# Redesigning a nanobody against ribosomal protein L30e

The surface covered by this nanobody lay on the 50S ribosomal protein L30e from the DPANN group of archaea. It consisted of a β-strand with backbone groups free to form hydrogen bonds, bordered by loops and helices carrying glutamates and lysines. All structures and outcomes here were computed, so each gain or loss in binding is a prediction rather than a measurement.

Target sequence: MAKKVEIGKEVTEIKKAIEVGKIVIGTQRTLKSLKLGRLKKIFLANNCPQRTKDDIEYYSKIANVEVVNLEEPNEELGTICKKQFSISVLSIPKEE

Starting nanobody (VHH, 125 residues): QVQLVESGGGLVQAGGSLRLSCAASGSISYLYAMGWYRQAPGKQRELVAAIDYSGDTAYADSVKGRFTISRGNAKNTVYLQMNSLSVEDTAVYYCAASRRYSARRLSNPEAYKYWGQGTQVTVSS

Modelled complex:
């Protein structure tokens, strides 16, 4: 059996969510969905601006939504999502 | 990558106090949860105390009122003030940390990816 390459658990979660179309991209869309109680998990880039991080953390605590501080910077998240812009915030909506 | 370094362990008489410190270093600037676990010989590792980024805490019933967990200003350092120690508190104390946060998992050891090497606390009668 070939040796398995170690891939970040968080990046794997994100790529799977992208494949099934269960990804919310961006700060404003994430905050809106979070305030409406539609999210189960949020990912923050390691260089997410502090004000954005503070807002997400505040509402996530109230809503009991999991928040993950990624090792990847926003440029890498843009690449992972196949976008031409940097992405500081990604989130996964609740299951139907 | 995060490294956790514990300090402050040692030998103390029953009824005495110790303060444990844990500092995180590495490329991660922010940890959502930090805590202390302990393991006595022949026992499973158990929660002592944990604290999240907002200052909310969880304590084992056996240490409530005697132990206090707190965070340093930089939020990558955690302290455990241990008062009124008894021989039952003798254990290796491990620092734990997580970049993931959910309130219901604050006291769950599986939620913590990063662990220190441990510091021995020995309480003599």
């Amino acid at each position: 059996m070939a040796k398995k390459v170690e891939i970040g658990k968080e990046v794997t979660e994100i790529k799977k969510a992208i494949e099934v179309g269960k990804i919310v991209i961006g700060t404003q869309r994430t905050l809106k969905s979070l305030k409406l109680g539609r999210l189960k998990k949020i990912f923050l880039a390691n260089n997410c601006p502090q004000r954005t991080k503070d807002d997400i953390e505040y509402y996530s605590k109230i809503a009991n939504v999991e928040v993950v501080n990624l090792e990847e910077p926003n440029e890498e998240l843009g690449t992972i999502c196949k976008k031409q812009f940097s992405i500081s915030v990604l989130s996964i909506p609740k299951e139907e | 990558q995060v490294q956790l370094v514990e300090s402050g362990g040692g030998l103390v008489q029953a009824g005495g106090s110790l303060r444990l410190s844990c500092a995180a270093s590495g490329s991660i600037s922010y940890l959502y949860a930090m805590g202390w676990y302990r393991q006595a010989p022949g026992k499973q590792r158990e929660l002592v105390a944990a604290i999240d980024y907002s200052g909310d805490t969880a304590y084992a019933d056996s240490v409530k009122g005697r132990f206090t967990i707190s965070r340093g200003n930089a939020k990558n350092t955690v302290y455990l003030q241990m008062n009124s120690l008894s021989v039952e508190d003798t254990a290796v104390y491990y620092c734990a940390a997580s970049r993931r946060y959910s309130a219901r998992r604050l006291s769950n050891p599986e939620a913590y990816k990063y662990w220190g090497q441990g510091t021995q606390v020995t309480v003599s009668s």

Residues are numbered sequentially along each chain, not by an antibody scheme. In the starting model, the nanobody's third binding loop (CDR3) ran along the target strand from Glu66 to Asn69. CDR1 reached target Asn69 and Glu57, and CDR2 faced the helix bearing Glu57 and Lys61. Each step changed the nanobody and was compared with the baseline, the best design up to that point.

## Step 1: p.Arg99Asp and p.Arg100Val

With p.Arg99Asp and p.Arg100Val in CDR3, predicted affinity fell sharply. Arg99 had formed salt bridges with target Glu10 and Glu71, and Arg100 with Glu10, Glu13 and Glu66. The variant could not be placed reliably on the target. Removing two positive charges and adding a negative one probably suited this acidic patch poorly, although the two effects could not be separated.

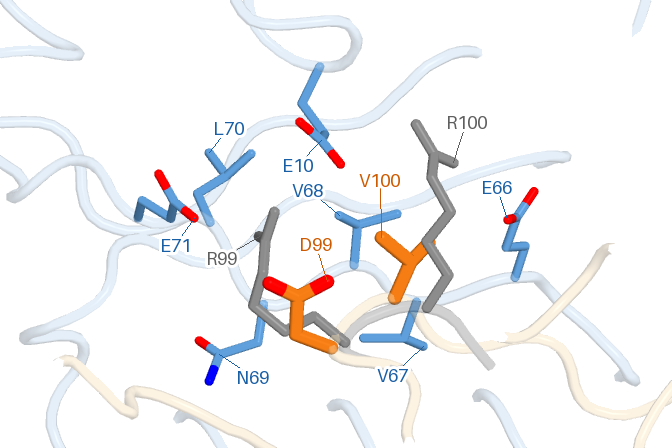
The p.Arg99Asp and p.Arg100Val variant laid onto the baseline pose near target Glu10 and Glu66 to Glu71, with old side chains gray, new ones orange and target residues blue. Only one of the repeated predictions is pictured each time, with dashes for its possible hydrogen bonds; the description keeps to bonds found in a majority of the models.

## Step 2: p.Tyr101His

The CDR3 change p.Tyr101His ranked far worse. Tyr101 had hydrogen-bonded to target Lys61 and paired its backbone with that of Val67. No dependable model of the new complex emerged, but the shorter, more polar histidine may have been a poor substitute for the tyrosine ring beside Lys61.

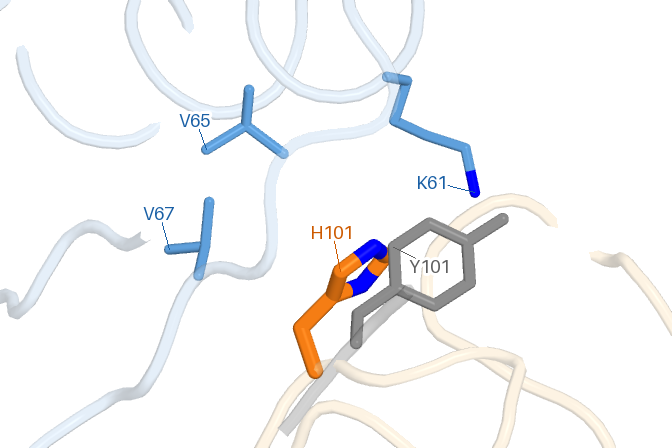
The p.Tyr101His change beside target Lys61, Val65 and Val67.

## Step 3: p.Arg100Gly

A nanobody carrying p.Arg100Gly was expected to be a much weaker binder. Besides forming salt bridges, Arg100 had rested against target Val68. Glycine could supply neither interaction and may also have loosened the loop, though the variant's position on the target remained uncertain.

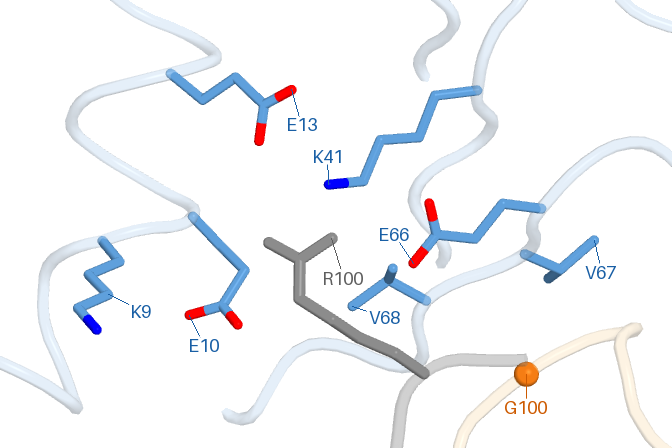
The p.Arg100Gly change with target Glu10, Glu13, Glu66 and Val68.

## Step 4: p.Arg100Trp

The p.Arg100Trp variant underperformed badly in silico. Its binding mode was too uncertain for new contacts to be assigned. Since a large aromatic side chain failed as glycine had, bulk alone seemed insufficient, and arginine's charge and flexible reach toward the target glutamates probably mattered.

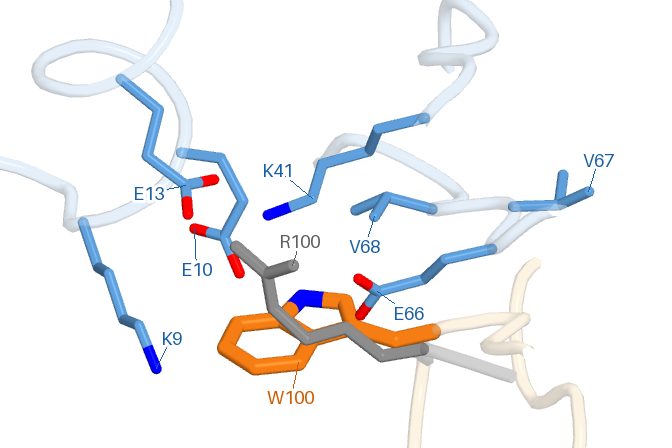
The p.Arg100Trp variant laid onto the baseline pose among target Glu10, Glu13, Glu66 and Val68.

## Step 5: p.Asp52Glu

Predicted affinity dropped steeply with p.Asp52Glu in CDR2, leaving the starting design as the baseline. Asp52 had formed a salt bridge with target Lys61, whereas the variant yielded no trustworthy arrangement. Glutamate retained the charge but added a methylene group, which suggested that this position had little room for extra length.

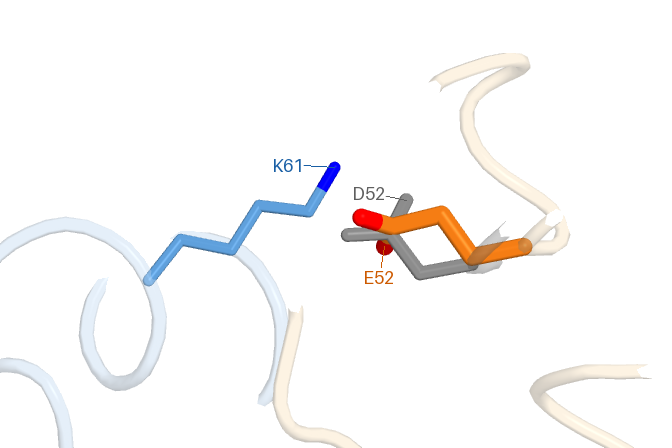
The p.Asp52Glu change opposite target Lys61.

## Step 6: p.Tyr30Gly

The CDR1 change p.Tyr30Gly ranked better and entered the baseline. Tyr30 had hydrogen-bonded to target Asn69 through its backbone, and glycine kept that bond. Elsewhere, binder Arg99 lost its salt bridge to Glu10. The contacts did not explain the gain, but they indicated that the ring at position 30 was dispensable.

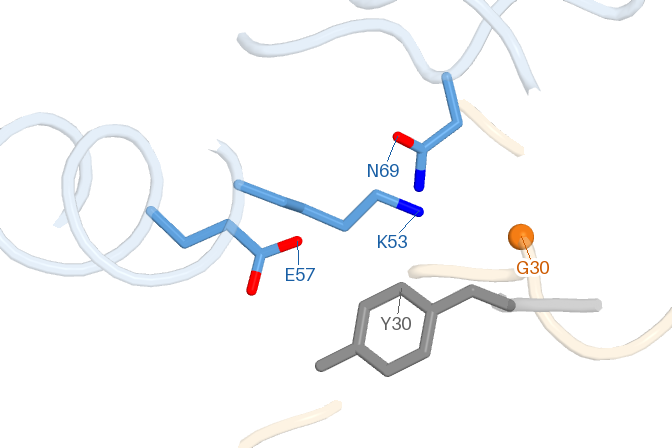
The p.Tyr30Gly change near target Lys53, Glu57 and Asn69.

## Step 7: p.Ser102Lys

With p.Ser102Lys in CDR3, the nanobody was predicted to bind better, and the change was kept. Serine had lain against target Glu66 alone, while lysine contacted both Glu66 and Asn64. Its longer reach, perhaps helped by a positive charge near the glutamate, apparently outweighed the loss of the salt bridge between binder Asp52 and target Lys61.

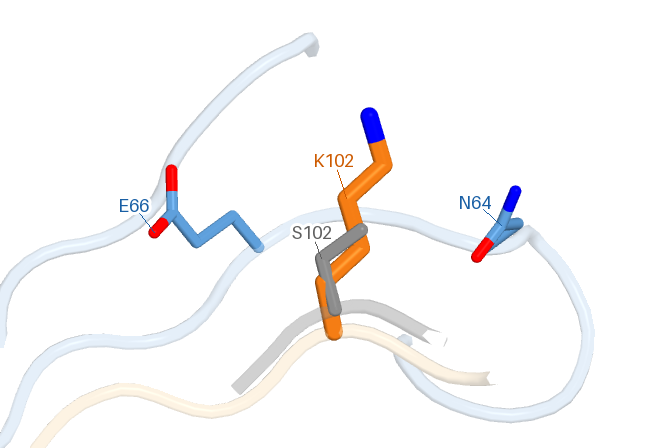
The p.Ser102Lys change alongside target Asn64 and Glu66.

## Step 8: p.Arg104Leu

The CDR3 variant p.Arg104Leu underperformed in silico and was set aside. Arginine had only grazed target Asn64. Leucine packed against it, and binder Asp52 regained its salt bridge to Lys61. These added contacts did not account for the decline, though a hydrophobic side chain may have been a poor partner for a polar amide.

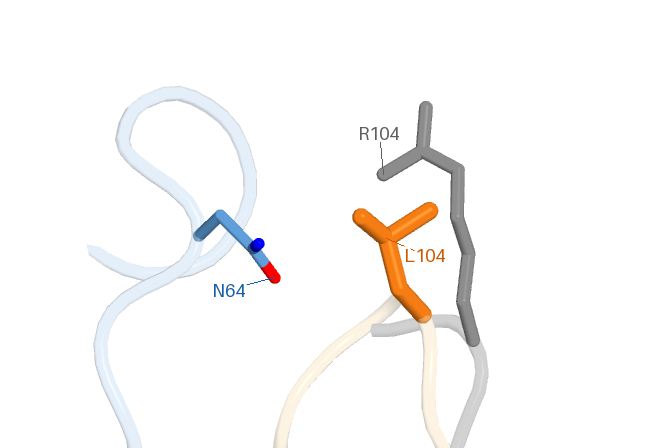
The p.Arg104Leu change next to target Asn64.

## Step 9: p.Arg104Gly and p.Lys113Asp

Predicted affinity rose when p.Arg104Gly and p.Lys113Asp were combined in CDR3, and both were carried forward. Neither new residue touched the target consistently, so the salt bridge from Lys113 to target Glu10 disappeared. Binder Arg100 lost its bridge to Glu66 but also no longer sat near the like charge of target Lys41. Reduced repulsion or altered loop geometry might have helped, but neither change could be credited alone.

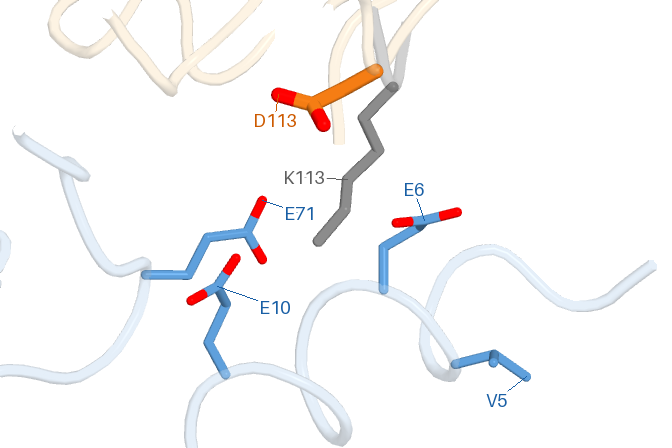
The p.Lys113Asp change with target Val5, Glu6, Glu10 and Glu71.

## Step 10: p.Lys102Leu

The p.Lys102Leu variant was expected to be a weaker binder, so lysine stayed. Leucine maintained contact with target Glu66 but not Asn64, while binder Arg100 recovered its Glu66 bridge and again approached Lys41. As with serine, the comparison suggested an advantage for a long, positive side chain spanning both Asn64 and Glu66.

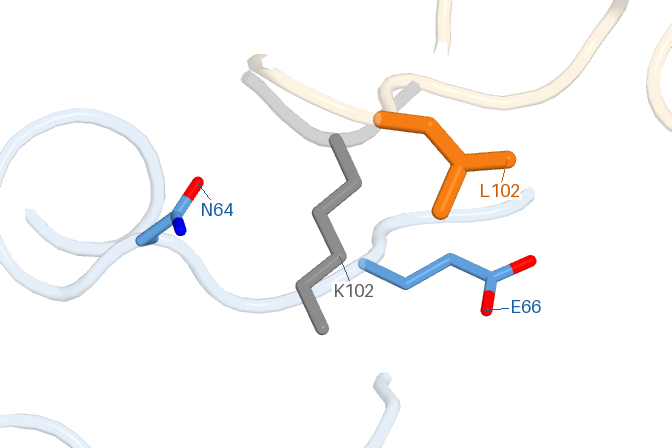
The p.Lys102Leu change beside target Asn64 and Glu66.

## Step 11: p.Tyr101Arg

With p.Tyr101Arg, the design ranked far worse than the baseline. Like the baseline tyrosine, arginine lay against target Lys61 and kept the backbone bond to Val67. It added a salt bridge to Glu57 and hydrogen bonds to Ser60 and the Val65 backbone, while binder Lys102 lost contact with Asn64. The richer contacts were thus a poor guide. Together with the histidine result, this suggested that tyrosine's large, neutral ring suited the site beside Lys61.

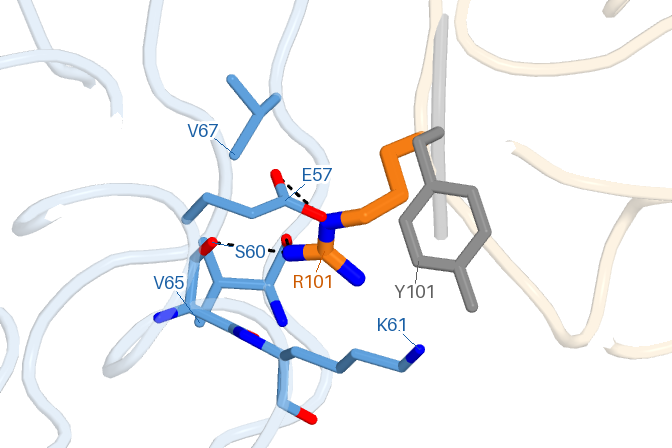
The p.Tyr101Arg change among target Glu57, Ser60, Lys61, Val65 and Val67.

## Step 12: p.Ala33Ile and p.Ser107Arg

The combination of p.Ala33Ile in CDR1 and p.Ser107Arg in CDR3 outperformed the baseline in silico and replaced it. Neither position made lasting contact with the target before or after. Binder Arg100 regained its salt bridge to Glu66, and binder Tyr114 lost its hydrogen bond to Glu71. The benefit was presumably indirect, perhaps through loop positioning, and could have come from either change or both.

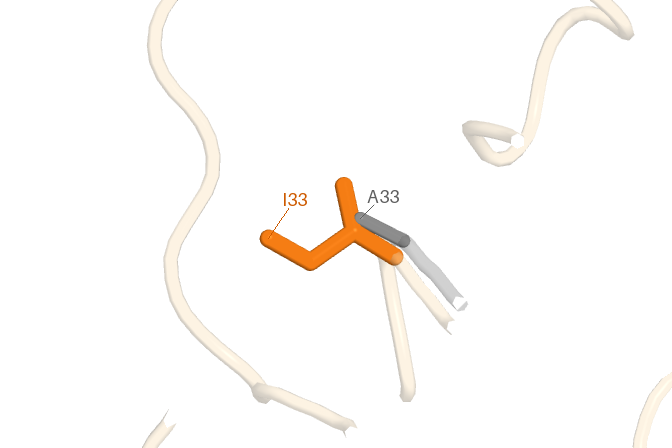
The p.Ala33Ile change, with no target residue near enough to be drawn.

## Step 13: p.Lys102Ser and p.Arg105Lys

Predicted affinity fell with p.Lys102Ser and p.Arg105Lys, and neither was retained. Serine still touched target Glu66 and hydrogen-bonded to Asn64 instead of packing against it. Further along CDR3, Lys105 did not reproduce arginine's salt bridge to Glu66, although binder Tyr114 recovered its bond to Glu71. Step 7 made the loss of Lys102 a plausible contributor, but the share due to position 105 was unresolved.

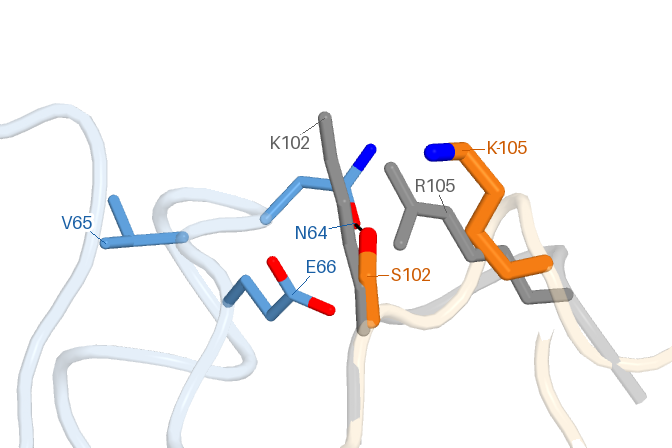
The p.Lys102Ser and p.Arg105Lys changes near target Asn64, Val65 and Glu66.

## Step 14: p.Tyr32Phe and p.Arg100Tyr

The variant bearing p.Tyr32Phe in CDR1 and p.Arg100Tyr in CDR3 was predicted to bind much worse. Phenylalanine preserved the ring's packing but, lacking a hydroxyl, lost the hydrogen bonds to target Glu57 and Asn69. Tyr100 contacted target Lys9, Glu10, Glu66 and Val68 and hydrogen-bonded to Glu10, yet gave up the Glu66 salt bridge. Binder Arg99 regained its bridge to Glu10. Either set of lost polar interactions could have been responsible, and the result agreed with the earlier replacements of Arg100.

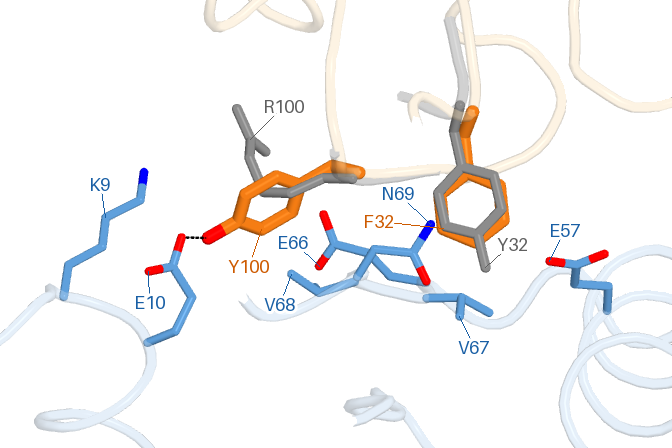
The p.Tyr32Phe and p.Arg100Tyr changes with target Lys9, Glu10, Glu57 and Glu66 to Asn69.

## Step 15: p.Arg105Ser

The p.Arg105Ser variant ranked about level with the baseline and was not adopted. The salt bridge from position 105 to target Glu66 vanished, as did the contact of binder Lys102 with Asn64, while binder Tyr114 regained its bond to Glu71. The Arg105 bridge therefore seemed to contribute little, or to be readily compensated.

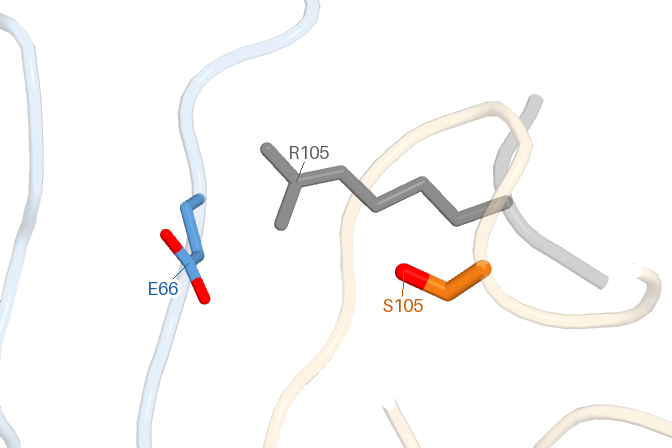
The p.Arg105Ser change beside target Glu66.

## Step 16: p.Ile28Ser and p.Arg105Ser

Combining p.Ile28Ser with p.Arg105Ser left predicted affinity essentially unchanged, and the baseline stood. Position 28 in CDR1 made no persistent target contact as either residue. Binder positions 105 and 102 again lost their respective contacts with Glu66 and Asn64. The resemblance to step 15 suggested that the change at position 28 mattered little.

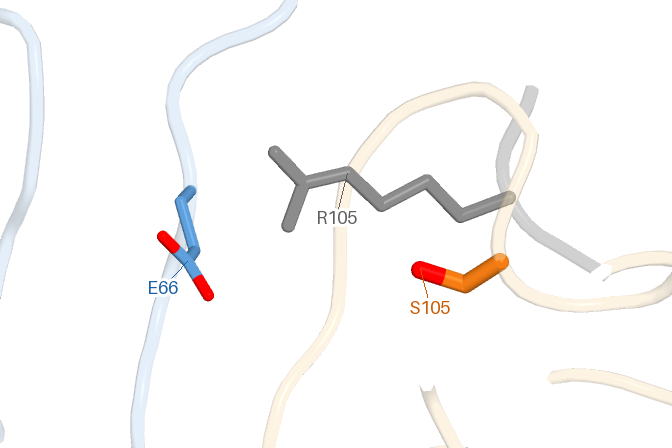
The p.Arg105Ser change in the double variant, with target Glu66.

## The resulting design

The best design was that of step 12, which ranked far better than the starting nanobody and had a confidently predicted interface. It carried p.Tyr30Gly, p.Ala33Ile, p.Ser102Lys, p.Arg104Gly, p.Ser107Arg and p.Lys113Asp.

Final sequence: QVQLVESGGGLVQAGGSLRLSCAASGSISGLYIMGWYRQAPGKQRELVAAIDYSGDTAYADSVKGRFTISRGNAKNTVYLQMNSLSVEDTAVYYCAASRRYKAGRLRNPEAYDYWGQGTQVTVSS

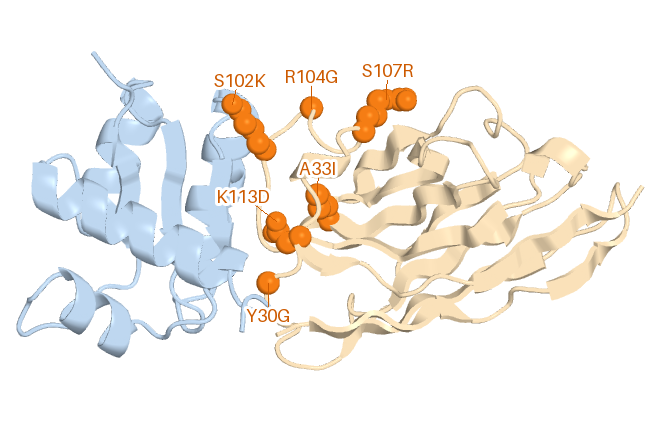
The whole final complex, with the target pale blue, the nanobody pale orange and side chains that differ from the start as orange spheres.

## What the predictions favored

The predictions favored a binder that gripped the target strand and its adjoining loop through backbone hydrogen bonds, from binder Gly30 and Arg99 to Asn69, Tyr101 to Val67, and Ala103 to Asn64. Long, positive side chains complemented the neighboring acids: Arg99 paired with target Glu71, Arg100 bridged to Glu66 while covering Val68, and Lys102 spanned Asn64 and Glu66.

On the helix, target Lys61 was met by the short acids Asp52 and Asp56, by Ser54 and by the ring of Tyr101. Target Glu57 was covered by binder Tyr32 and Tyr53, with Tyr32 also hydrogen-bonding to Glu57 and Asn69. Glycine was accommodated at binder positions 30 and 104, and serine at 28 and 105.

The predictions argued against replacing binder Arg100 or Tyr101, lengthening Asp52, or placing leucine at 102 or 104. Preserving the charge and shape of the central residues was a better guide to predicted affinity than adding contacts.